# Minibinder variants against a Streptococcus tetratricopeptide repeat protein

The target was a tetratricopeptide repeat family protein from Streptococcus.

Target sequence: MDEPLKAAWQAFFEGNLDLAAKLEGELTGESFSSLHLRAYLAVEAKDFSRAAKTLQTYLARAQAQSDKENEHVAYHQLGYVARSAGDFLQALEWIEKEAAFLARHFPEDHYRQSVNLYEQGYIKLKLGQTNQAEKLLQQALTYALETDDLINQACAYRGLGEMNQAIGKGQAARCNFAAAIRLFEQAGDTIGQAEAEKLLASCV

Starting binder: MTREEKVKEAKEALRKALEELKEKGDDNIYNAGVLKALRNLISVFSKDGPFPSTRDINAYDFFPRNAIEDIIDD

The two are predicted to dock like this:
């Protein structure tokens, strides 16, 4: 049963979303991997209701098995689906559930905590809660700098840049975007670099 | 290099990053080496691929271990 799922993931990564969806639809069973692929395919199709339902099945499976790694992933991905749908209040609820779960079960994992803190900060910024967003994004950066993940560091700087721009601190925002650009470039993430360059160029 | 050759190299880099975790006795796949290799694989599918924006990066950072293993398992 692994061969059809491997082909579906390969089609997905190759950008052949129609083939990936067809192959996923022909699977005879469900796994964490197949549910994750189904959720990503639903997001790409903008079927956020299906994505969320799929990830709730994923969550229930993780909880039934006491699988802490997959449980926090379920909370994170449900948050991602909600913010992709534009429902930032729902996204915050899921990401705060993840935060509590990470504090309890992964208290020393600075990488997972920095990723969660960035999501909380970004969502708070989109909700207009800039004081809270600043604190969360600064904490996300602090934890990201304790890792060797250049992309996560770049995302934290970009988030701080957006927050500083929103509160009228233009020079700080430009410094943050420049740091993000350098880190995306060092990581070879050309999409992230280009997006941060657009943010810098539009920063007043 | 062809796209197929780039995919093969990217998969091998990802496999090597996972092997380094195993050699260290570390089971945390969400580290810079694995994520760099995964993002490089995604970038080979670039331009019209499934990850068009870094706004989604944290969602893609938490690819589950079993999905990553399905991608690289021969």
């Amino acid at each position: 049963m692994d061969e059809p799922l491997k082909a579906a993931w390969q089609a997905f990564f190759e950008g052949n979303l129609d083939l990936a969806a067809k192959l996923e639809g022909e699977l005879t069973g469900e796994s964490f991997s197949s549910l994750h692929l189904r959720a990503y395919l639903a997001v790409e199709a903008k079927d956020f209701s299906r994505a969320a339902k799929t990830l709730q099945t994923y969550l229930a499976r993780a909880q039934a098995q006491s699988d802490k790694e997959n449980e926090h992933v379920a909370y994170h991905q449900l948050g991602y689906v909600a913010r992709s749908a534009g429902d930032f209040l729902q996204a915050l609820e899921w990401i705060e559930k993840e935060a509590a779960f990470l504090a309890r079960h992964f208290p020393e994992d600075h990488y997972r905590q920095s990723v969660n803190l960035y999501e909380q900060g970004y969502i708070k910024l989109k909700l207009g809660q800039t004081n809270q967003a600043e604190k969360l994004l600064q904490q996300a950066l602090t934890y990201a700098l304790e890792t060797d993940d250049l992309i996560n560091q770049a995302c934290a700087y970009r988030g701080l840049g957006e927050m500083n721009q929103a509160i009228g601190k233009g020079q700080a925002a430009r410094c943050n975007f420049a740091a993000a650009i350098r880190l995306f470039e060092q990581a070879g993430d050309t999409i992230g670099q280009a997006e941060a360059e657009k943010l810098l160029a539009s920063c007043v | 290099m062809t796209r197929e050759e780039k995919v093969k190299e990217a998969k091998e880099a990802l496999r090597k990053a996972l092997e380094e975790l195993k050699e260290k006795g570390d089971d945390n796949i969400y580290n810079a080496g694995v994520l760099k290799a995964l993002r490089n694989l995604i970038s080979v599918f670039s331009k019209d691929g499934p990850f068009p924006s870094t706004r989604d990066i944290n969602a893609y950072d938490f690819f589950p271990r079993n999905a990553i293993e399905d991608i690289i398992d021969d």

Every structure and outcome here was computed, and none was measured in an experiment.

## Trial 1

The binder received tryptophan in place of Leu35 (helix 2), leucine in place of Asp56 and arginine in place of Asn58 (both helix 3). On the target, Leu35 had touched Tyr111, Asp56 Tyr80, and Asn58 His76, Val115 and Glu119. Predicted binding was weaker than for the start, and no reliable pose emerged. The larger side chains may have crowded the interface.

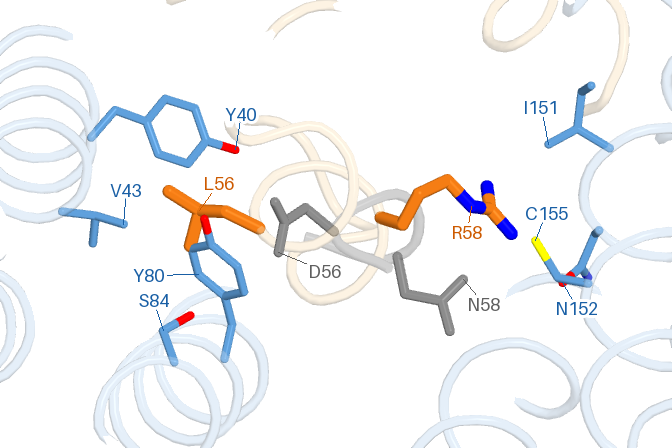
Arginine in place of Asn58 and leucine in place of Asp56, overlaid on the earlier pose, with old side chains gray, new ones orange and target residues, including Tyr80 and Ile151, blue. Throughout, dashed lines are the polar contacts of just the one model drawn; the discussion ignores those that don't recur across predictions.

## Trial 2

Helix 3 took serine in place of Thr54, which hydrogen-bonded to target Arg158 and Glu195, and valine in place of Ala59, which lay against target Tyr80. Predicted binding was essentially unchanged, so the start was retained. These contacts all survived, probably because serine kept the hydroxyl and valine was still compact and nonpolar.

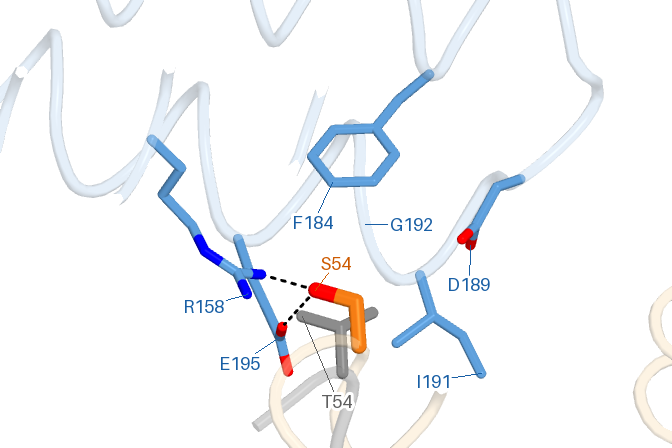
Serine in place of Thr54, with target Arg158, Phe184 and Glu195.

## Trial 3

Two loop edits put glutamate in place of Asn28 and tyrosine in place of Phe62. Asn28 had hydrogen-bonded to target Asp109 and Arg112, while Phe62 sat among target His72, His76, Arg112 and Val115. Predicted affinity was lower. The binder's placement became uncertain, perhaps through repulsion from Asp109 or a poorly accommodated tyrosine hydroxyl.

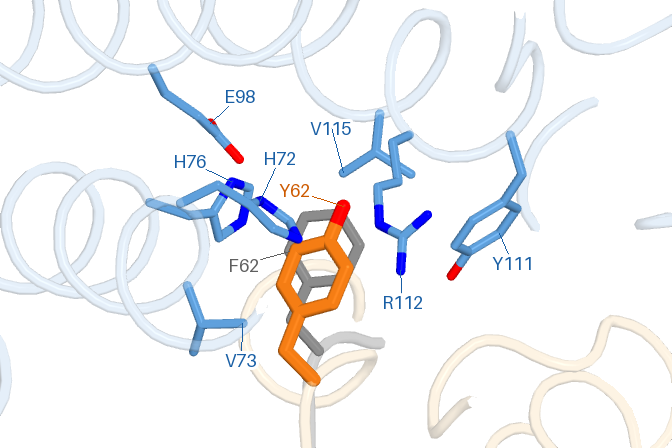
Tyrosine in place of Phe62, with target His72, His76 and Val115.

## Trial 4

This variant had tyrosine in place of Asn28, tryptophan in place of Leu35 and serine in place of Arg39. Their target partners had included Asp109, Tyr111 and Asp149, respectively. It was expected to be a weaker binder and lacked a dependable pose. Removing the salt bridge between Arg39 and Asp149 was one plausible cause.

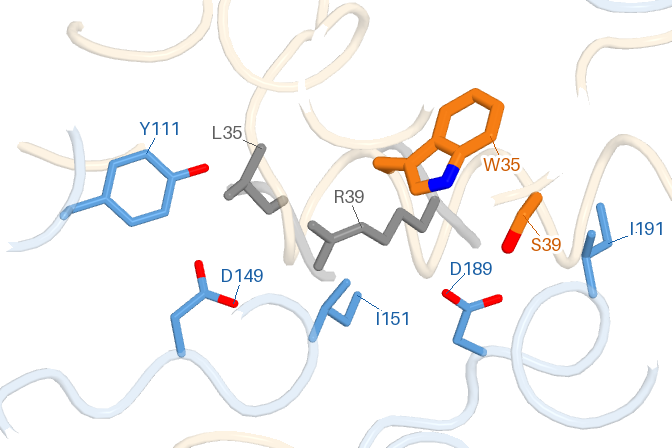
Serine in place of Arg39 and tryptophan in place of Leu35, with target Tyr111 and Asp149.

## Trial 5

Serine went in place of both Ala32 (helix 2), which rested on target Asp148 and Asp149, and Pro52 (helix 3), which grazed target Ile191 and Glu195. The pair was predicted to improve binding and was carried forward. Ser32 hydrogen-bonded to Asp148, while Ser52 stayed marginal. A hydroxyl probably suited this acidic loop, although neither edit was tested alone.

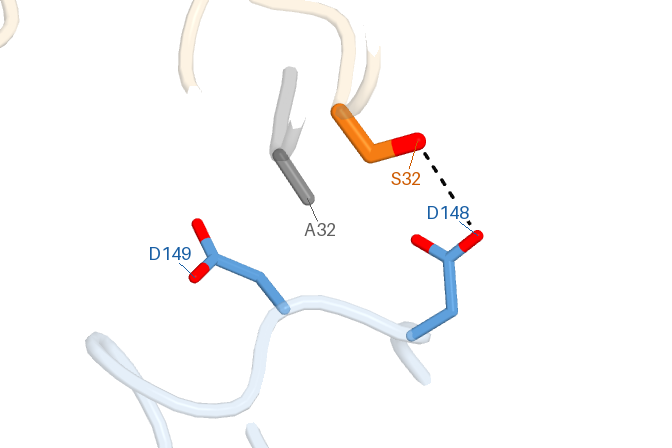
Serine in place of Ala32, with target Asp148 and Asp149.

## Trial 6

The edits were phenylalanine in place of Leu35, which touched target Tyr111, and histidine in place of Asp70 (helix 4), which hydrogen-bonded to target Ser33. Predicted affinity was far lower than for the best design so far. Phe35 hardly reached Tyr111, and His70 traded the hydrogen bond for packing against target Leu5 and Trp9. Binder Ser32 and Arg39 also lost their bonds to the acidic loop, which probably contributed.

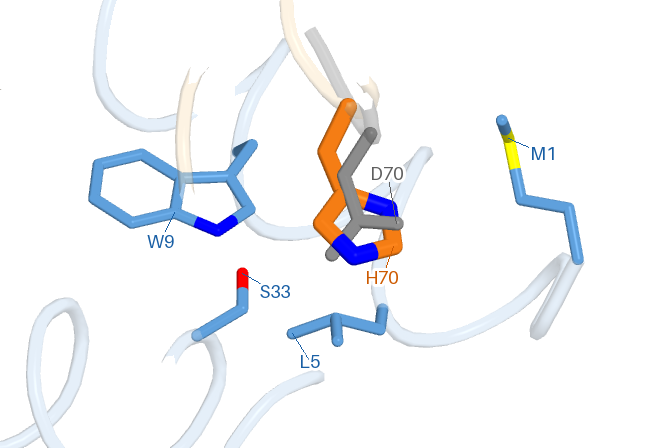
Histidine in place of Asp70, with target Leu5, Trp9 and Ser33.

## Trial 7

The binder took histidine in place of Arg55, phenylalanine in place of Ile57 (both helix 3) and valine in place of loop residue Phe63. On the target, Arg55 had paired with Asp189, Ile57 had touched Cys155, and Phe63 had met Trp9, Phe13 and Tyr40. Predicted binding was reduced. His55 hydrogen-bonded to target Tyr118, Phe57 made little contact, and Val63 lost Tyr40. Valine may have filled this aromatic patch less completely.

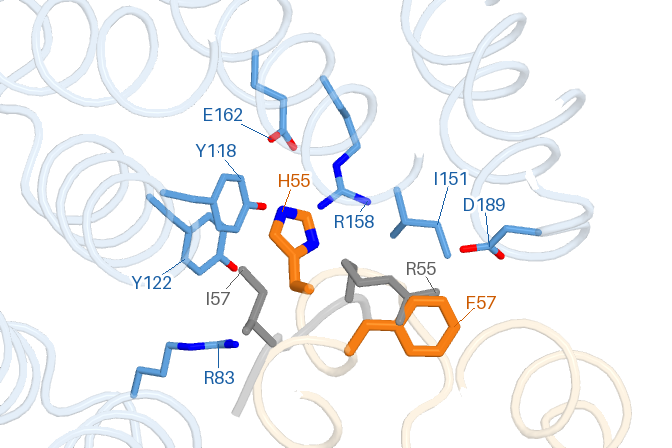
Histidine in place of Arg55 and phenylalanine in place of Ile57, overlaid on the new pose, with target Tyr118 and Ile151.

## Trial 8

This trial put glutamine in place of Tyr30 (loop), proline in place of Arg39 and serine in place of Ile71 (helix 4). Their target contacts had included Arg112, Asp149 and Phe13, respectively. Predicted binding was much weaker, with no trustworthy pose. Proline may have distorted helix 2, while the other edits removed nonpolar surface.

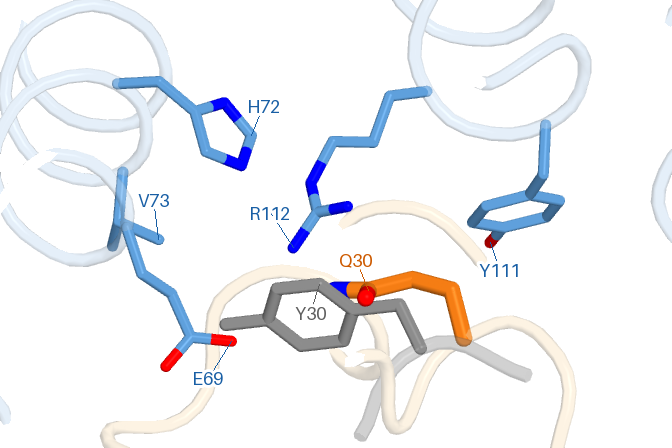
Glutamine in place of Tyr30, overlaid on the earlier pose, with target Val73, Tyr111 and Arg112.

## Trial 9

Lysine in place of Arg55 came with serine in place of both Asn58 and Asp73, the latter near the binder's end. On the target, Arg55 had bonded to Asp189, Asn58 to His76 and Glu119, and the Asp73 backbone to Lys6. The combination was predicted to impair binding. Lys55 made only glancing contacts, Ser58 still bonded to both partners, and Ser73 merely rested against Lys6. The contacts singled out no cause.

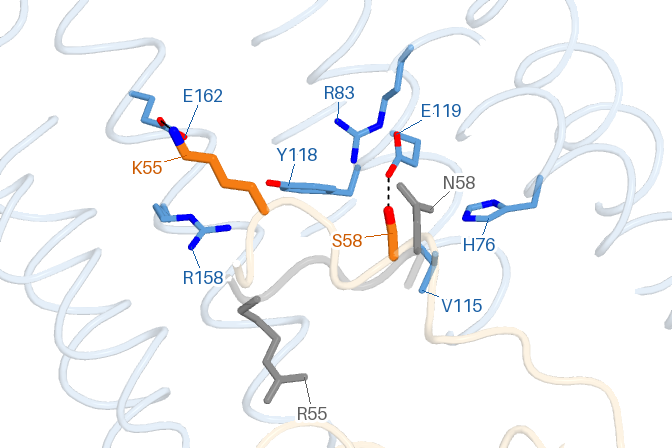
Serine in place of Asn58 and lysine in place of Arg55, with target His76, Glu119 and Arg158.

## Trial 10

Tyrosine went in place of Arg3 (helix 1), which brushed target Glu14, and aspartate in place of Asn66 (helix 4), which skimmed target Phe32 and Ser33. Predicted affinity was higher, and both edits joined the best design so far. Tyr3 hydrogen-bonded to Glu14, and Asp66 settled against Phe32 and Ser33. Either firmer contact could have explained the gain.

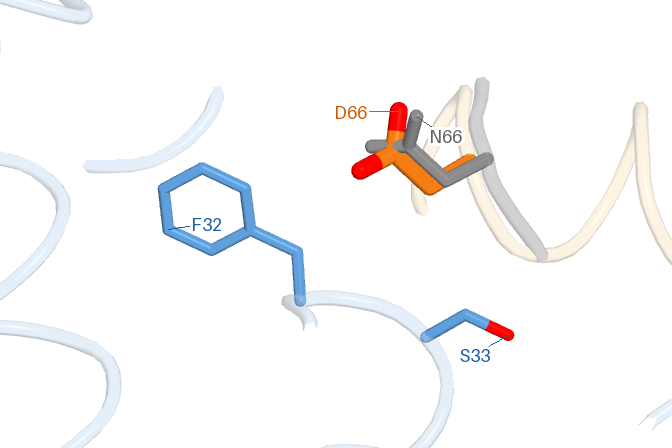
Aspartate in place of Asn66, with target Phe32 and Ser33.

## Trial 11

The variant carried lysine in place of Phe45 (helix 2), valine in place of Phe63 and glutamine in place of Asp66. Both phenylalanines had leaned on target Phe13, and Asp66 on target Phe32 and Ser33. Predicted binding was sharply reduced. Lys45 touched only target Glu14, Val63 lost target Trp9, and Gln66 had no lasting partner. Stripping two rings from the aromatic patch was probably costly.

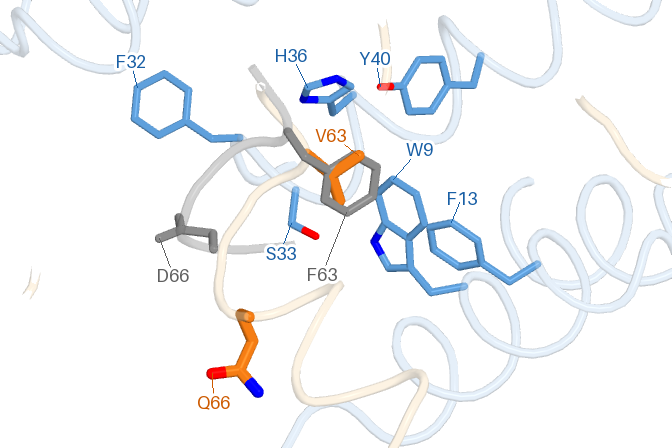
Valine in place of Phe63 and glutamine in place of Asp66, with target Trp9, Phe13 and Phe32.

## Trial 12

Tyrosine went in place of loop residue Ile29, which grazed target Glu69, and glutamine in place of Arg55, now against target Tyr122 and salt-bridged to target Glu162. The result was expected to be a much weaker binder. Tyr29 stayed peripheral, and Gln55 lost both contacts. These changes did not clearly explain so large a drop.

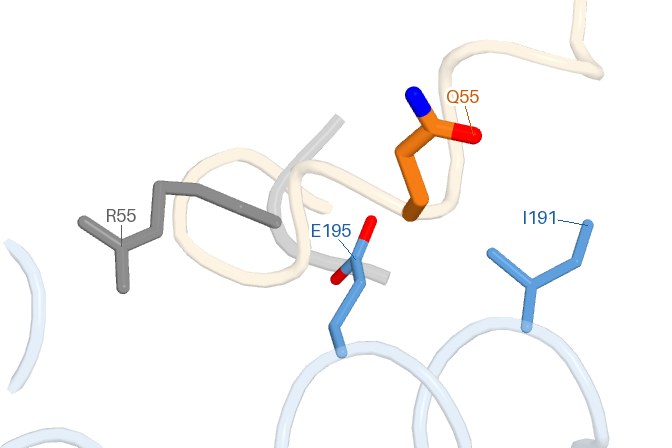
Glutamine in place of Arg55, overlaid on the new pose, with target Ile191 and Glu195.

## Trial 13

The edits were lysine in place of Arg55, the partner of target Glu162, and tryptophan in place of Phe62, in the pocket around target His76. Predicted affinity was far lower. Yet Lys55 kept the salt bridge, and Trp62 kept its neighbors and added a hydrogen bond to His76. The larger ring may have strained the fit, since binder Tyr30, Ser32 and Thr54 lost some packing.

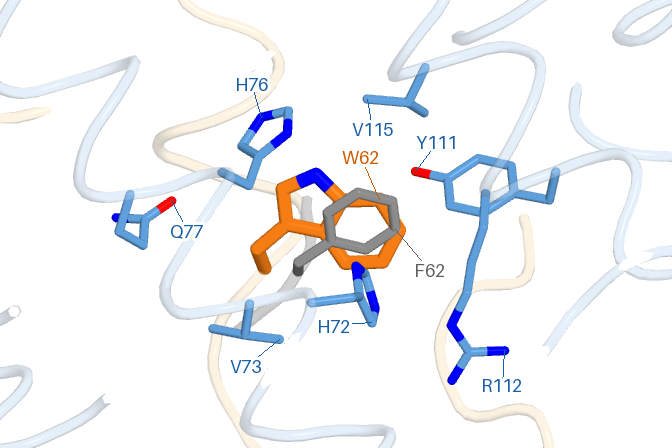
Tryptophan in place of Phe62, with target His72, His76 and Tyr111.

## Trial 14

The binder received aspartate in place of Asn58, isoleucine in place of loop residue Asp61 and valine in place of Asp66. Asn58 was by now marginal, Asp61 hydrogen-bonded to target Tyr111, and Asp66 touched target Phe32 and Ser33. The edits were predicted to impair binding severely. Asp58 had no consistent contact, Ile61 met target Val115, and Val66 kept only Ser33. Nonpolar packing apparently did not make up for the lost contacts.

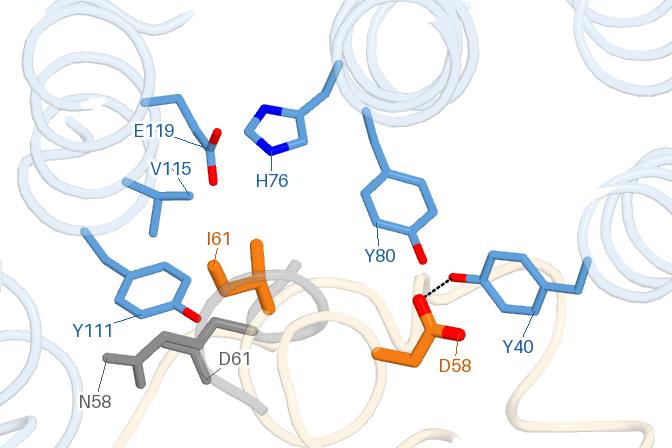
Aspartate in place of Asn58 and isoleucine in place of Asp61, overlaid on the new pose, with target Tyr111 and Val115.

## Trial 15

Serine went in place of both Pro50 and Asp73, and lysine in place of Arg55. On the target, loop residue Pro50 had touched Phe12, Phe13 and Glu44, Asp73 had touched Met1, and Arg55 had paired with Glu162 close to the like-charged Arg158. Predicted binding was stronger, and all three edits were kept. The pose shifted: Ser50 and Lys55 largely left the interface, while the backbones of binder Ser73 and Asp74 hydrogen-bonded to target Lys6. The new seating may have helped, and context seemed important, since Lys55 and Ser73 had also appeared in trial 9.

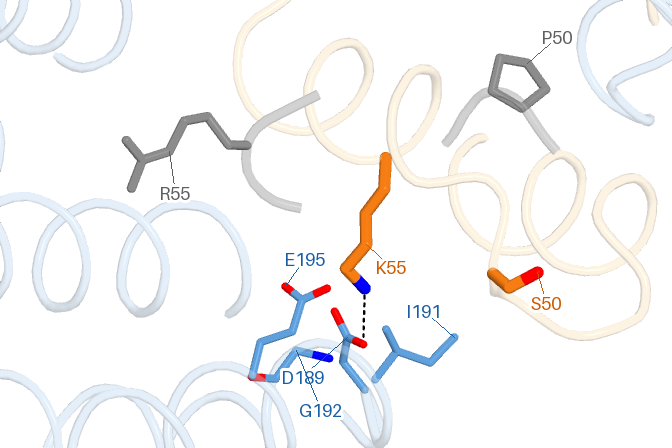
Lysine in place of Arg55 and serine in place of Pro50, overlaid on the new pose, with target Ile191 and Glu195.

## Trial 16

This variant had threonine in place of Ser32, glutamine in place of Arg39 and valine in place of Asp70. The old residues had bonded to target Asp148, Asp149 and Ser33, respectively. Predicted binding was much weaker than for the best design so far. The pose moved, with Thr32 against target Asp149, Gln39 against target Ile151, and Val70 against target Met1, Lys6 and Gln10. Losing the polar bonds was the likely cost.

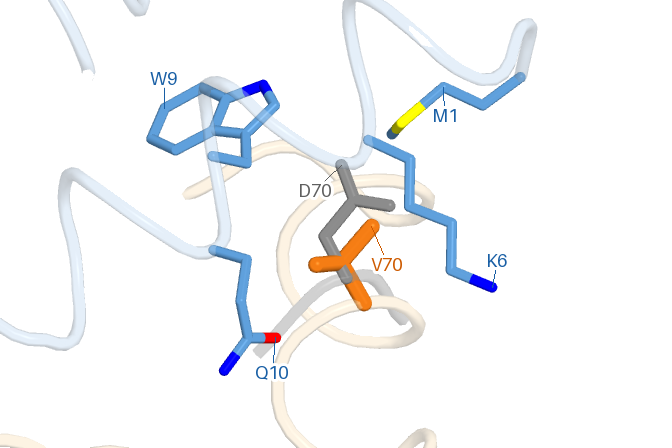
Valine in place of Asp70, overlaid on the new pose, with target Met1, Lys6 and Gln10.

## Trial 17

The binder took tyrosine in place of Asn28, tryptophan in place of Ile42 (helix 2) and asparagine in place of Asp61. On the target, Asn28 had bonded to Asp109 and Arg112, Ile42 had touched Phe13, and Asp61 had bonded to Tyr40. Predicted affinity was much lower. In a shifted pose, Tyr28 only brushed Arg112, Trp42 stayed on Phe13, and Asn61 bonded to target Tyr111. The lost Asn28 hydrogen bonds may have mattered.

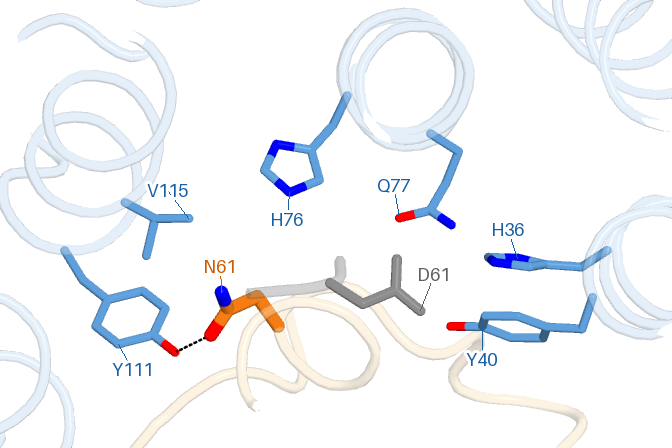
Asparagine in place of Asp61, with target Tyr40, Tyr111 and Val115.

## What this target wants from a binder

The best design overall came from trial 15 and was expected to be a far stronger binder than the start. It carried Tyr3, Ser32, Ser50, Ser52, Lys55, Asp66 and Ser73.

Final binder: MTYEEKVKEAKEALRKALEELKEKGDDNIYNSGVLKALRNLISVFSKDGSFSSTKDINAYDFFPRDAIEDIISD

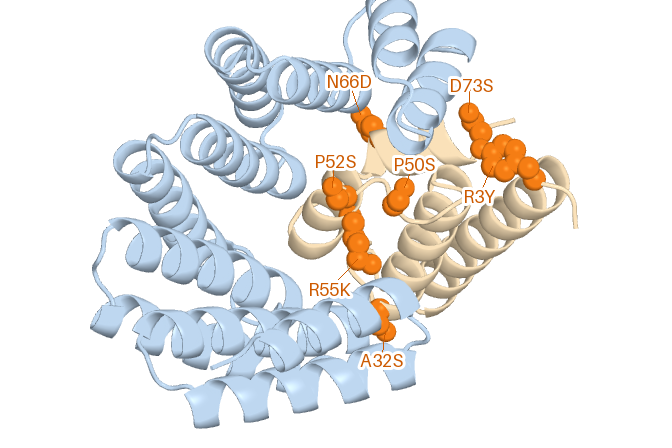
The final complex, with the target pale blue, the binder pale orange and side chains that differ from the start as orange spheres.

The predictions favored two nonpolar anchors. Binder Phe62 filled the pocket formed by target His72, Val73, His76, Tyr111, Arg112 and Val115. Binder Ile42, Phe45, Phe63 and Ile71 covered the aromatic patch around target Trp9, Phe13 and Tyr40.

Around these, they favored matched polar groups: an amide at binder position 28 for target Asp109 and Arg112, a small hydroxyl at 32 for Asp148, arginine at 39 for Asp149, tyrosine at 3 for Glu14, and aspartates at 61 for Tyr40 and at 66 and 70 near Ser33.

Predicted binding was weaker in variants that enlarged binder Leu35 or Phe62, shrank Phe63, or replaced Asn28, Arg39, Asp61 or Asp70. These appeared to be the changes to avoid, although every trial combined edits, so each position's role remained an inference.